Mutating a nanobody against a Ferroplasma nucleotide-binding domain protein

The surface covered by this nanobody consisted mainly of a helix and a neighbouring strand on its target, a nucleotide-binding domain containing protein from Ferroplasma sp. All structures and binding effects described here were computed, and none was measured.

Target sequence: MISIVVGSMTEITEKQIMYVQKSIANNRKSSKNTVVLYYLRDMHFNRIKNKNFLREISISDTLIMSGGETAYSLLDASGFDYLISGEQIMPLISTGIISGGLFNGLHYIIKGGSIGEIDIYEKMIEYAAENFGTG

Starting binder: EVQLAESGGGLVEPGGSLRLSCAASGRTISYDILGWGRQAPGKQRELVATIGPGGDTIYVDSVKGRFTISRDNAKNTVYLQMNSLKPEDTAVYYCNALSLNDDGRFTLSWGQGTQVTVSS

Folding the sequences together gives this model.
Amino acid sequence: MISIVVGSMTEITEKQIMYVQKSIANNRKSSKNTVVLYYLRDMHFNRIKNKNFLREISISDTLIMSGGETAYSLLDASGFDYLISGEQIMPLISTGIISGGLFNGLHYIIKGGSIGEIDIYEKMIEYAAENFGTG
Amino acid sequence: EVQLAESGGGLVEPGGSLRLSCAASGRTISYDILGWGRQAPGKQRELVATIGPGGDTIYVDSVKGRFTISRDNAKNTVYLQMNSLKPEDTAVYYCNALSLNDDGRFTLSWGQGTQVTVSS
């Protein structure tokens, strides 16, 4: 399962969401290829501290976090110890493995900075599916 | 919870046209990303067309230029105009709505489907 967490309206466009919908609609038979999109507008920090939310996303195989502040706040709330760095697949898009806390052993993709191309989230989903072993 | 009901399917000759409608009830779909998918016998369901709340559209290549998705928020309805139909377009057509829930999760809902058969 791939969970995508977006912190604000400045992190994702309508067209980018429409491209993620294509991935959600075309989910493969395996539950590990399931894509879920979360948008944490206005309740960013309160939502991140919610134990039920953290447990819900902790069952993922891959956690895609959009926004550096969103990613840091989510990781901090999870009680992580450190990140094991993987490949940087594009400028401001880093990958790796989360060590410690509730998200221990999850693969991560962190998108920083710019909005990116219209298909940037689809590219991150494809990278995770090809490289993190969805099953 | 949104309920989606498709209509307008039927039997049509190659090169013909059909207009599908999808009426939503239970809540407004004005803020949703709406779409149409199709499932041919023995195949996986595939998304065919989507339309955003702002009117932006995305189509798969196999229908681009032949199909037009549209929405009427006042009628809580989404449409698919299908022109230049081919036997390959034969499928059950489903509408869908991608909604942002109160918990911040996007949820995709599907209708019951309407059969389209393109045959001579």

Numbering runs sequentially along each chain and follows no antibody scheme. At the start, the target helix from E14 to N26 lay against the binder's framework and all three of its binding loops (CDRs). CDR3 also ran along the target strand from V36 to Y39 and reached target R47 and E56. Every mutation was made in the binder, and each mutant was built on and compared with the best design so far.

1. G55K — predicted call: no difference. The CDR2 glycine had only grazed target E14, and lysine found no lasting partner despite its complementary charge. The starting design was retained.

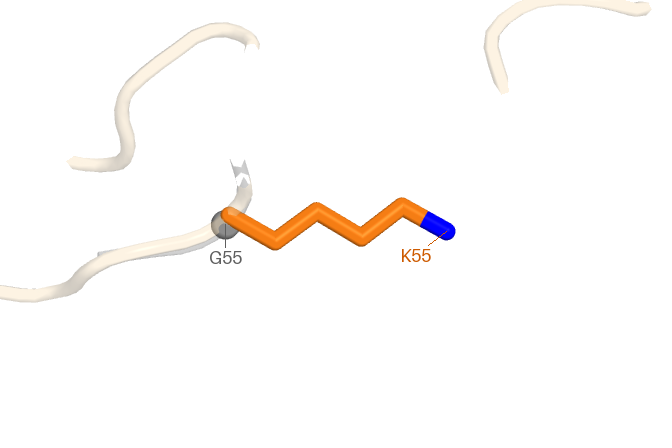
G55K, with no target residue near enough to draw; close-ups show old side chains in gray, new ones in orange and target residues in blue. In every panel, a dashed line is a polar contact in that particular model; the text goes by what most predictions agree on, which may be fewer bonds.

2. The verdict on R105I+F106V was greatly reduced predicted binding. In CDR3, R105 had rested on target V36 and Y38 and formed a salt bridge with E56. Binder F106 had contacted target I17, L37 and Y39 while pairing its backbone with L37. The mutant could not be placed reliably on the target, and the two mutations' effects could not be separated.

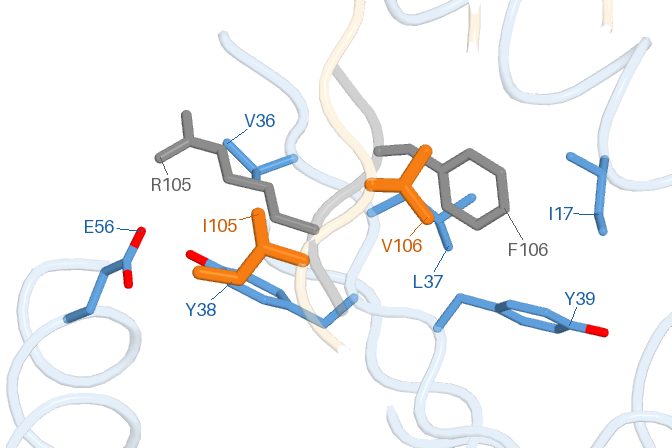
R105I+F106V with target I17, V36, L37, Y38, Y39 and E56.

3. With G54S+R105K, the binder was predicted to bind more avidly. In CDR2, serine hydrogen-bonded to target E14, where glycine had made a backbone bond. Lysine preserved arginine's contacts with target V36, Y38 and E56, and binder L98 gained contact with target I24. This mutant alone could not apportion the credit, and both mutations were carried forward.

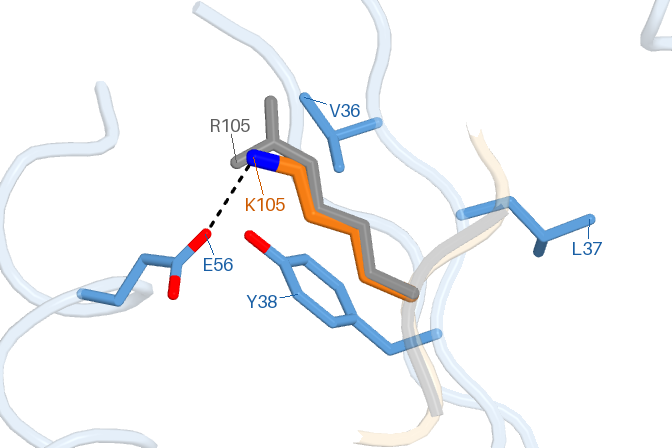
R105K with target V36, L37, Y38 and E56.

4. Predicted affinity class for K105R: compromised. This reversion isolated position 105 and showed that lysine contributed, so it stayed. Both residues lay against target V36 and Y38 and paired with E56, leaving the preference unexplained by the contacts.

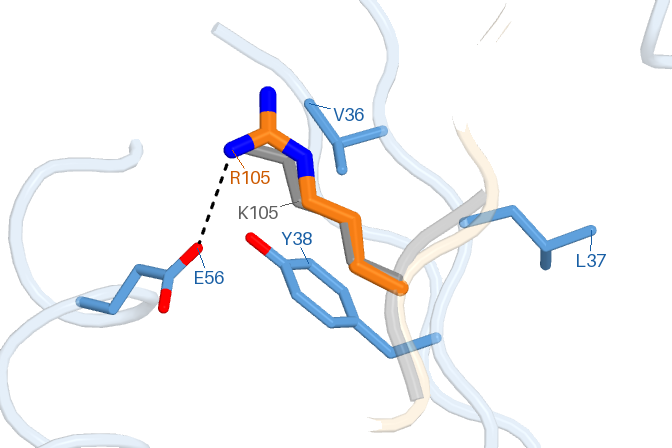
K105R with target V36, L37, Y38 and E56.

5. S54K — computed call: worse. Serine's hydrogen bond to target E14 gave way to a glancing contact. A short polar group apparently suited this spot better than a long, flexible chain, even one of opposite charge to the glutamate.

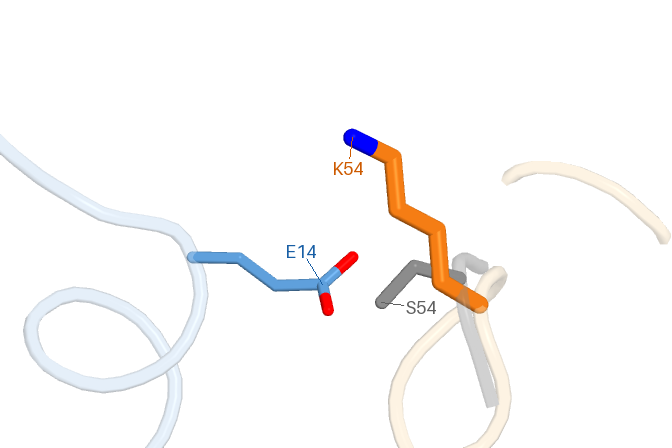
S54K with target E14.

6. The modelled verdict on I33Y was improved binding. In CDR1, tyrosine kept isoleucine's contacts with target I17 and M18, extended to E14 and added a backbone hydrogen bond with Q21. Target Q21 also gained binder T50 as a neighbour and lost binder L108. The broad ring probably covered the helix more fully, and Y33 joined the best design so far.

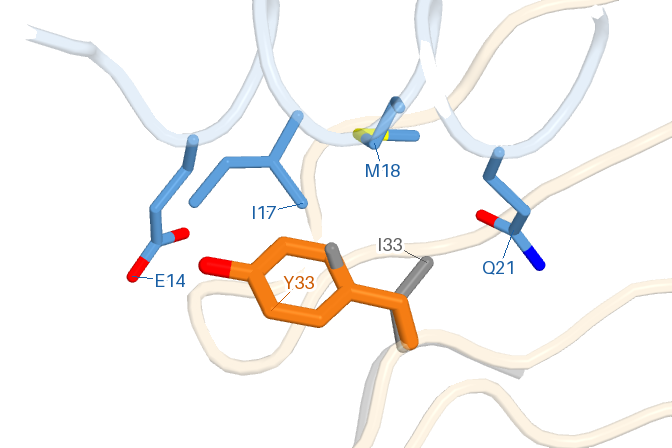
I33Y with target E14, I17, M18 and Q21.

7. With Y33G+G52Y, the binder was expected to bind far less avidly, and no dependable complex emerged. One mutation stripped the ring from the target helix, while the other put bulk where a CDR2 glycine had skimmed target M18. Lost packing, crowding or both could have been responsible.

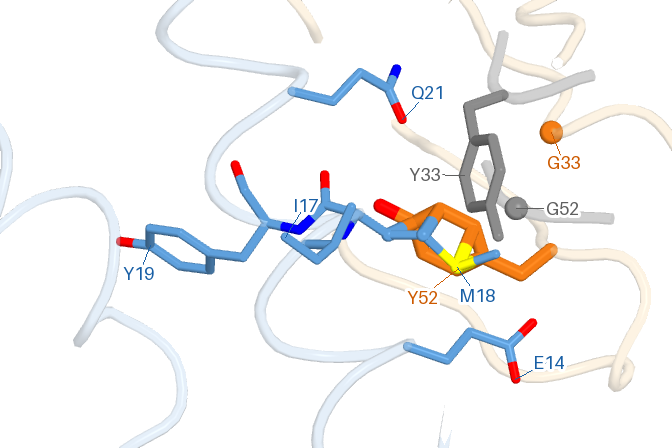
Y33G+G52Y with target E14, I17, M18, Y19 and Q21.

8. Computed affinity class for T50H+F106I: severely compromised. Binder T50, in CDR2, had sat against target Q21, and binder F106 against target I17 and L37. The mutant's placement was uncertain. Histidine may have been too bulky, or branched isoleucine a poor substitute for a flat ring.

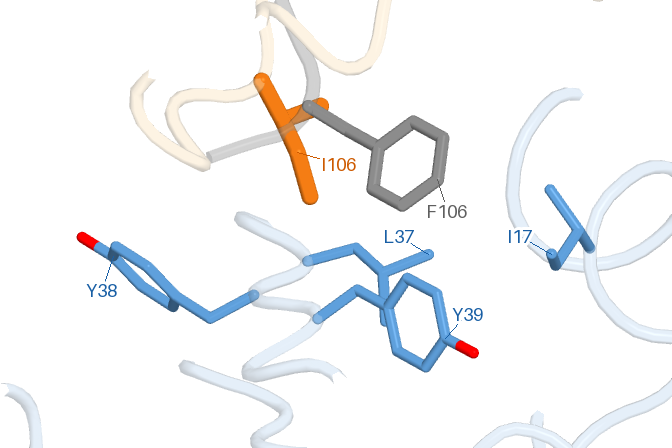
F106I, overlaid on the earlier design's pose, with target I17, L37, Y38 and Y39.

9. Y33H+S54D — predicted call: worse. Histidine still met target I17 and M18 and hydrogen-bonded to E14, but the bond with Q21 disappeared. Aspartate lost serine's hydrogen bonds to target E14 and brought a like charge near it. Either change could have contributed.

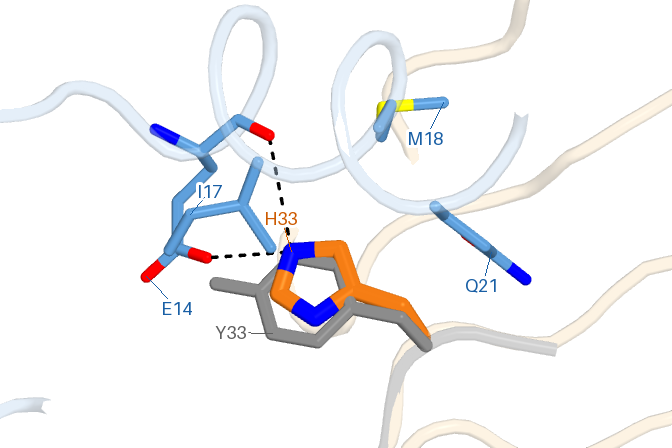
Y33H with target E14, I17, M18 and Q21.

10. The verdict on S30K+Y33F was essentially unchanged predicted binding. Position 30 in CDR1 made no persistent target contact with either side chain. Phenylalanine still covered target E14, I17 and M18, although the backbone bond with Q21 was absent. Neither mutation was kept.

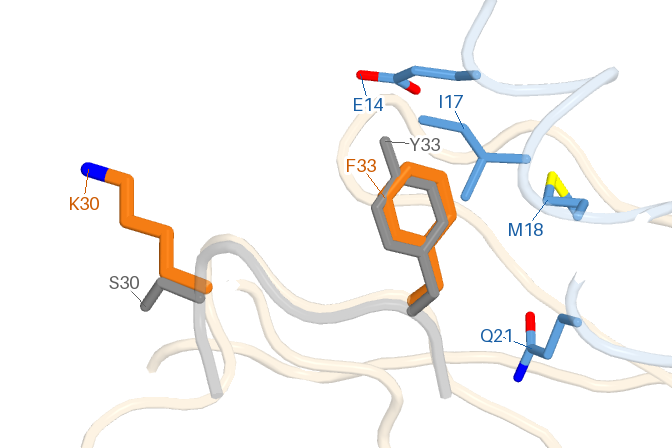
S30K+Y33F with target E14, I17, M18 and Q21.

11. With D56S, the binder was modelled to bind much as before. The CDR2 aspartate had leaned on target K15, close to the like charge of E14. Serine kept the K15 contact, removed that charge and hydrogen-bonded to E14. The contacts did not explain the lack of a gain, and D56 remained.

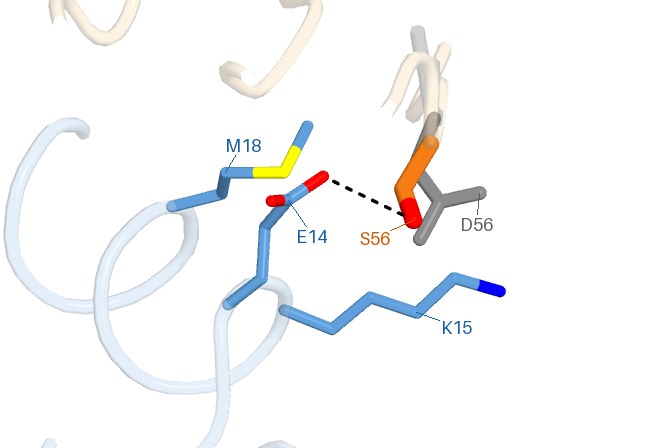
D56S with target E14, K15 and M18.

12. Expected affinity class for F106V: compromised. Valine preserved both the backbone pairing and the packing with target L37 but no longer reached I17. A small, branched side chain seemed to fill the space between helix and strand less well than an aromatic ring.

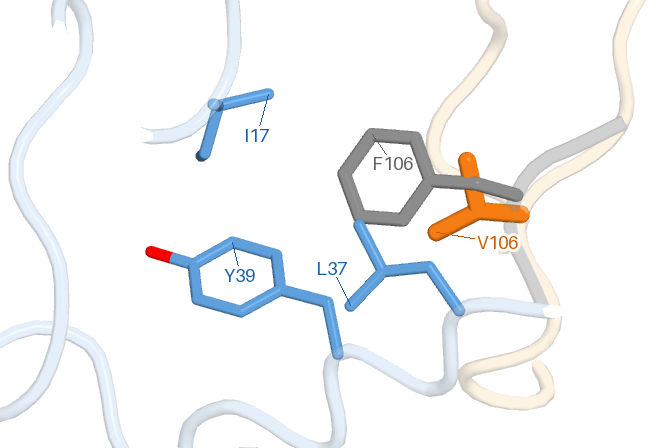
F106V with target I17, L37 and Y39.

13. L98Y+D103S — modelled call: no difference. In CDR3, tyrosine spread across target I17, V20, Q21 and I24, where leucine had met only Q21. Meanwhile, position 103 lost its backbone hydrogen bond with target R47, and binder T50 lost contact with target Q21. Gains and losses may have cancelled, and the pair was dropped.

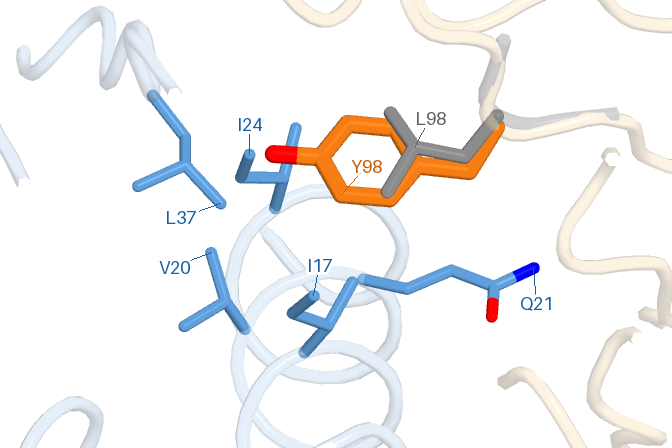
L98Y with target I17, V20, Q21, I24 and L37.

14. The computed verdict on F106Y was unchanged binding, so F106 stayed. Like valine, tyrosine kept the backbone bond and packing with target L37 and lost I17. That loss alone therefore could not explain valine's result, and ring size or shape was the likelier distinction.

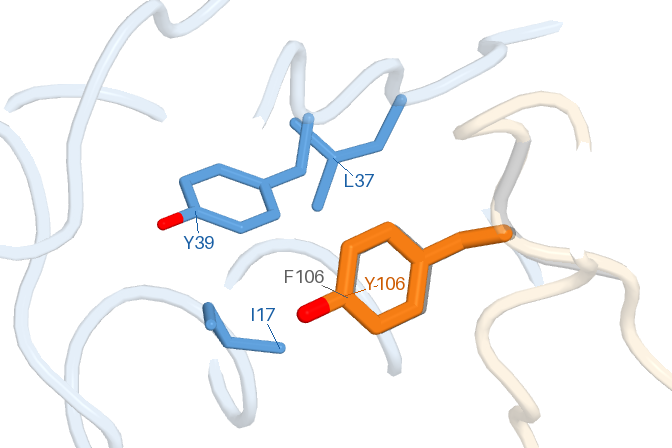
F106Y with target I17, L37 and Y39.

15. With Y33F alone, the binder was predicted to hold the target about as before. Phenylalanine retained the contacts with target E14, I17 and M18 and the backbone bond with Q21. This suggested that the ring mattered more than the hydroxyl. Y33 stayed in place.

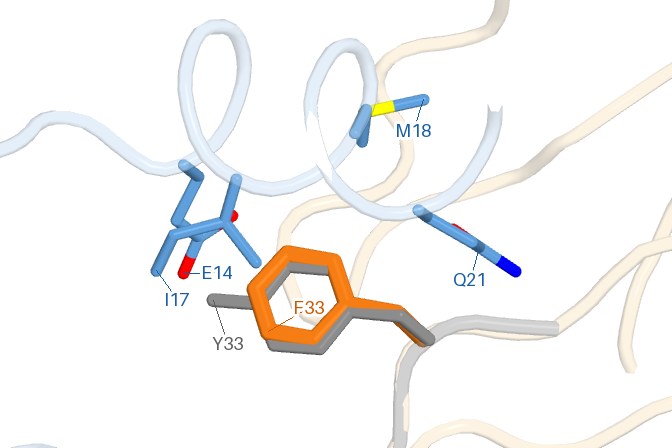
Y33F with target E14, I17, M18 and Q21.

16. Modelled affinity class for I51L: unaltered. Both isomers only brushed target M18 from CDR2, so moving the side chain's branch point probably changed little at the interface. I51 was retained.

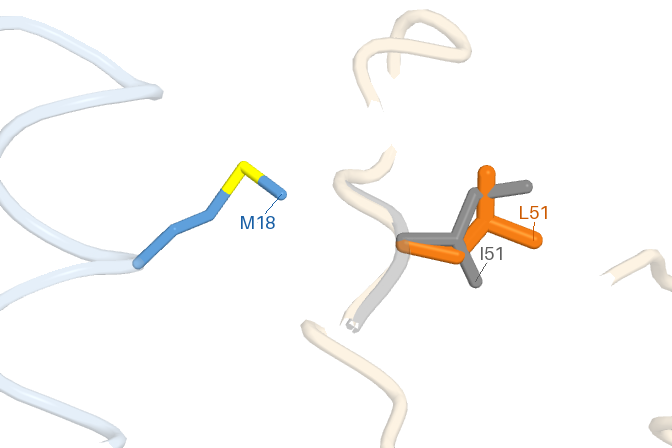
I51L with target M18.

17. G52M+L100E — predicted call: far worse. Binder G52 had lain just within reach of target M18, and L100 in CDR3 had rested on target Y39. No trustworthy binding arrangement was found. Methionine may have crowded the helix, or glutamate may have spoiled a nonpolar contact.

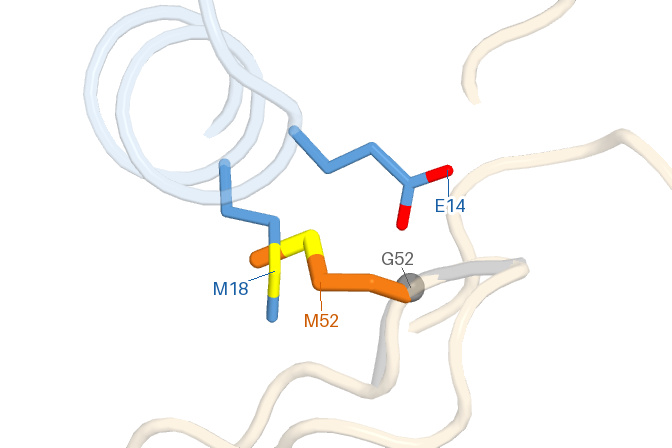
G52M, overlaid on the earlier design's pose, with target E14 and M18.

18. The verdict on L34M+I58P was little change in predicted binding. Position 34 in CDR1 remained marginal to target Q21. Proline in CDR2 kept isoleucine's contact with target M18 but lost Y19, and binder T50 parted from target Q21. These losses appeared tolerable, but neither mutation was adopted.

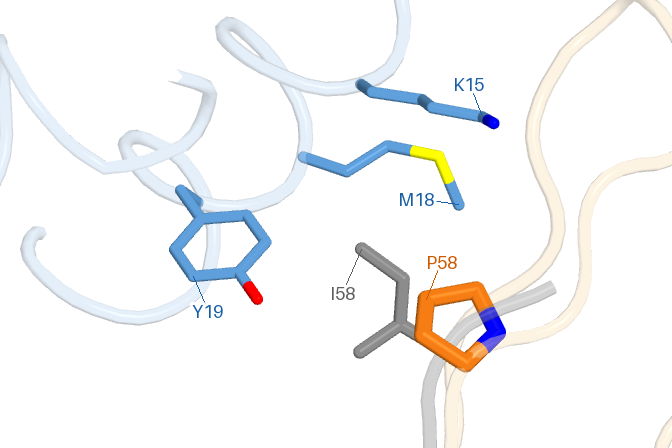
I58P with target K15, M18 and Y19.

The best design overall was mutant 6, which carried I33Y+G54S+R105K. It was predicted to bind far better than the starting design, and its interface was modelled with confidence.

Final binder: EVQLAESGGGLVEPGGSLRLSCAASGRTISYDYLGWGRQAPGKQRELVATIGPSGDTIYVDSVKGRFTISRDNAKNTVYLQMNSLKPEDTAVYYCNALSLNDDGKFTLSWGQGTQVTVSS

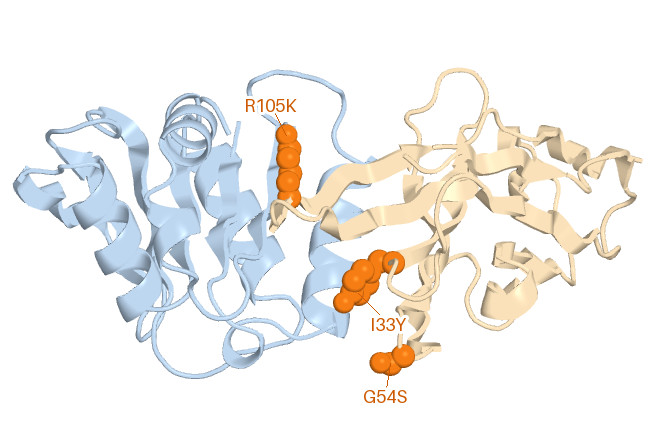
The final complex, with the target in pale blue, the binder in pale orange and the side chains changed by I33Y+G54S+R105K as orange spheres.

Along the target helix, the predictions favored tyrosine or phenylalanine at binder position 33, covering target E14, I17 and M18. They also favored a small hydrogen-bonding residue, serine, at binder position 54 beside target E14. Along the strand, they favored lysine over arginine at binder position 105, against target V36, Y38 and E56, and an aromatic ring at 106. Backbone bonds from binder G104 and F106 to target Y39 and L37 completed that side of the interface.

The predictions argued against lysine at binder position 54 and valine at 106. Bulk at 50 or 52, glycine or histidine at 33, acidic residues at 54 or 100 and isoleucine at 105 or 106 were also suspect, though tested only in pairs. Extra contacts or a better charge match did not by themselves ensure stronger predicted binding.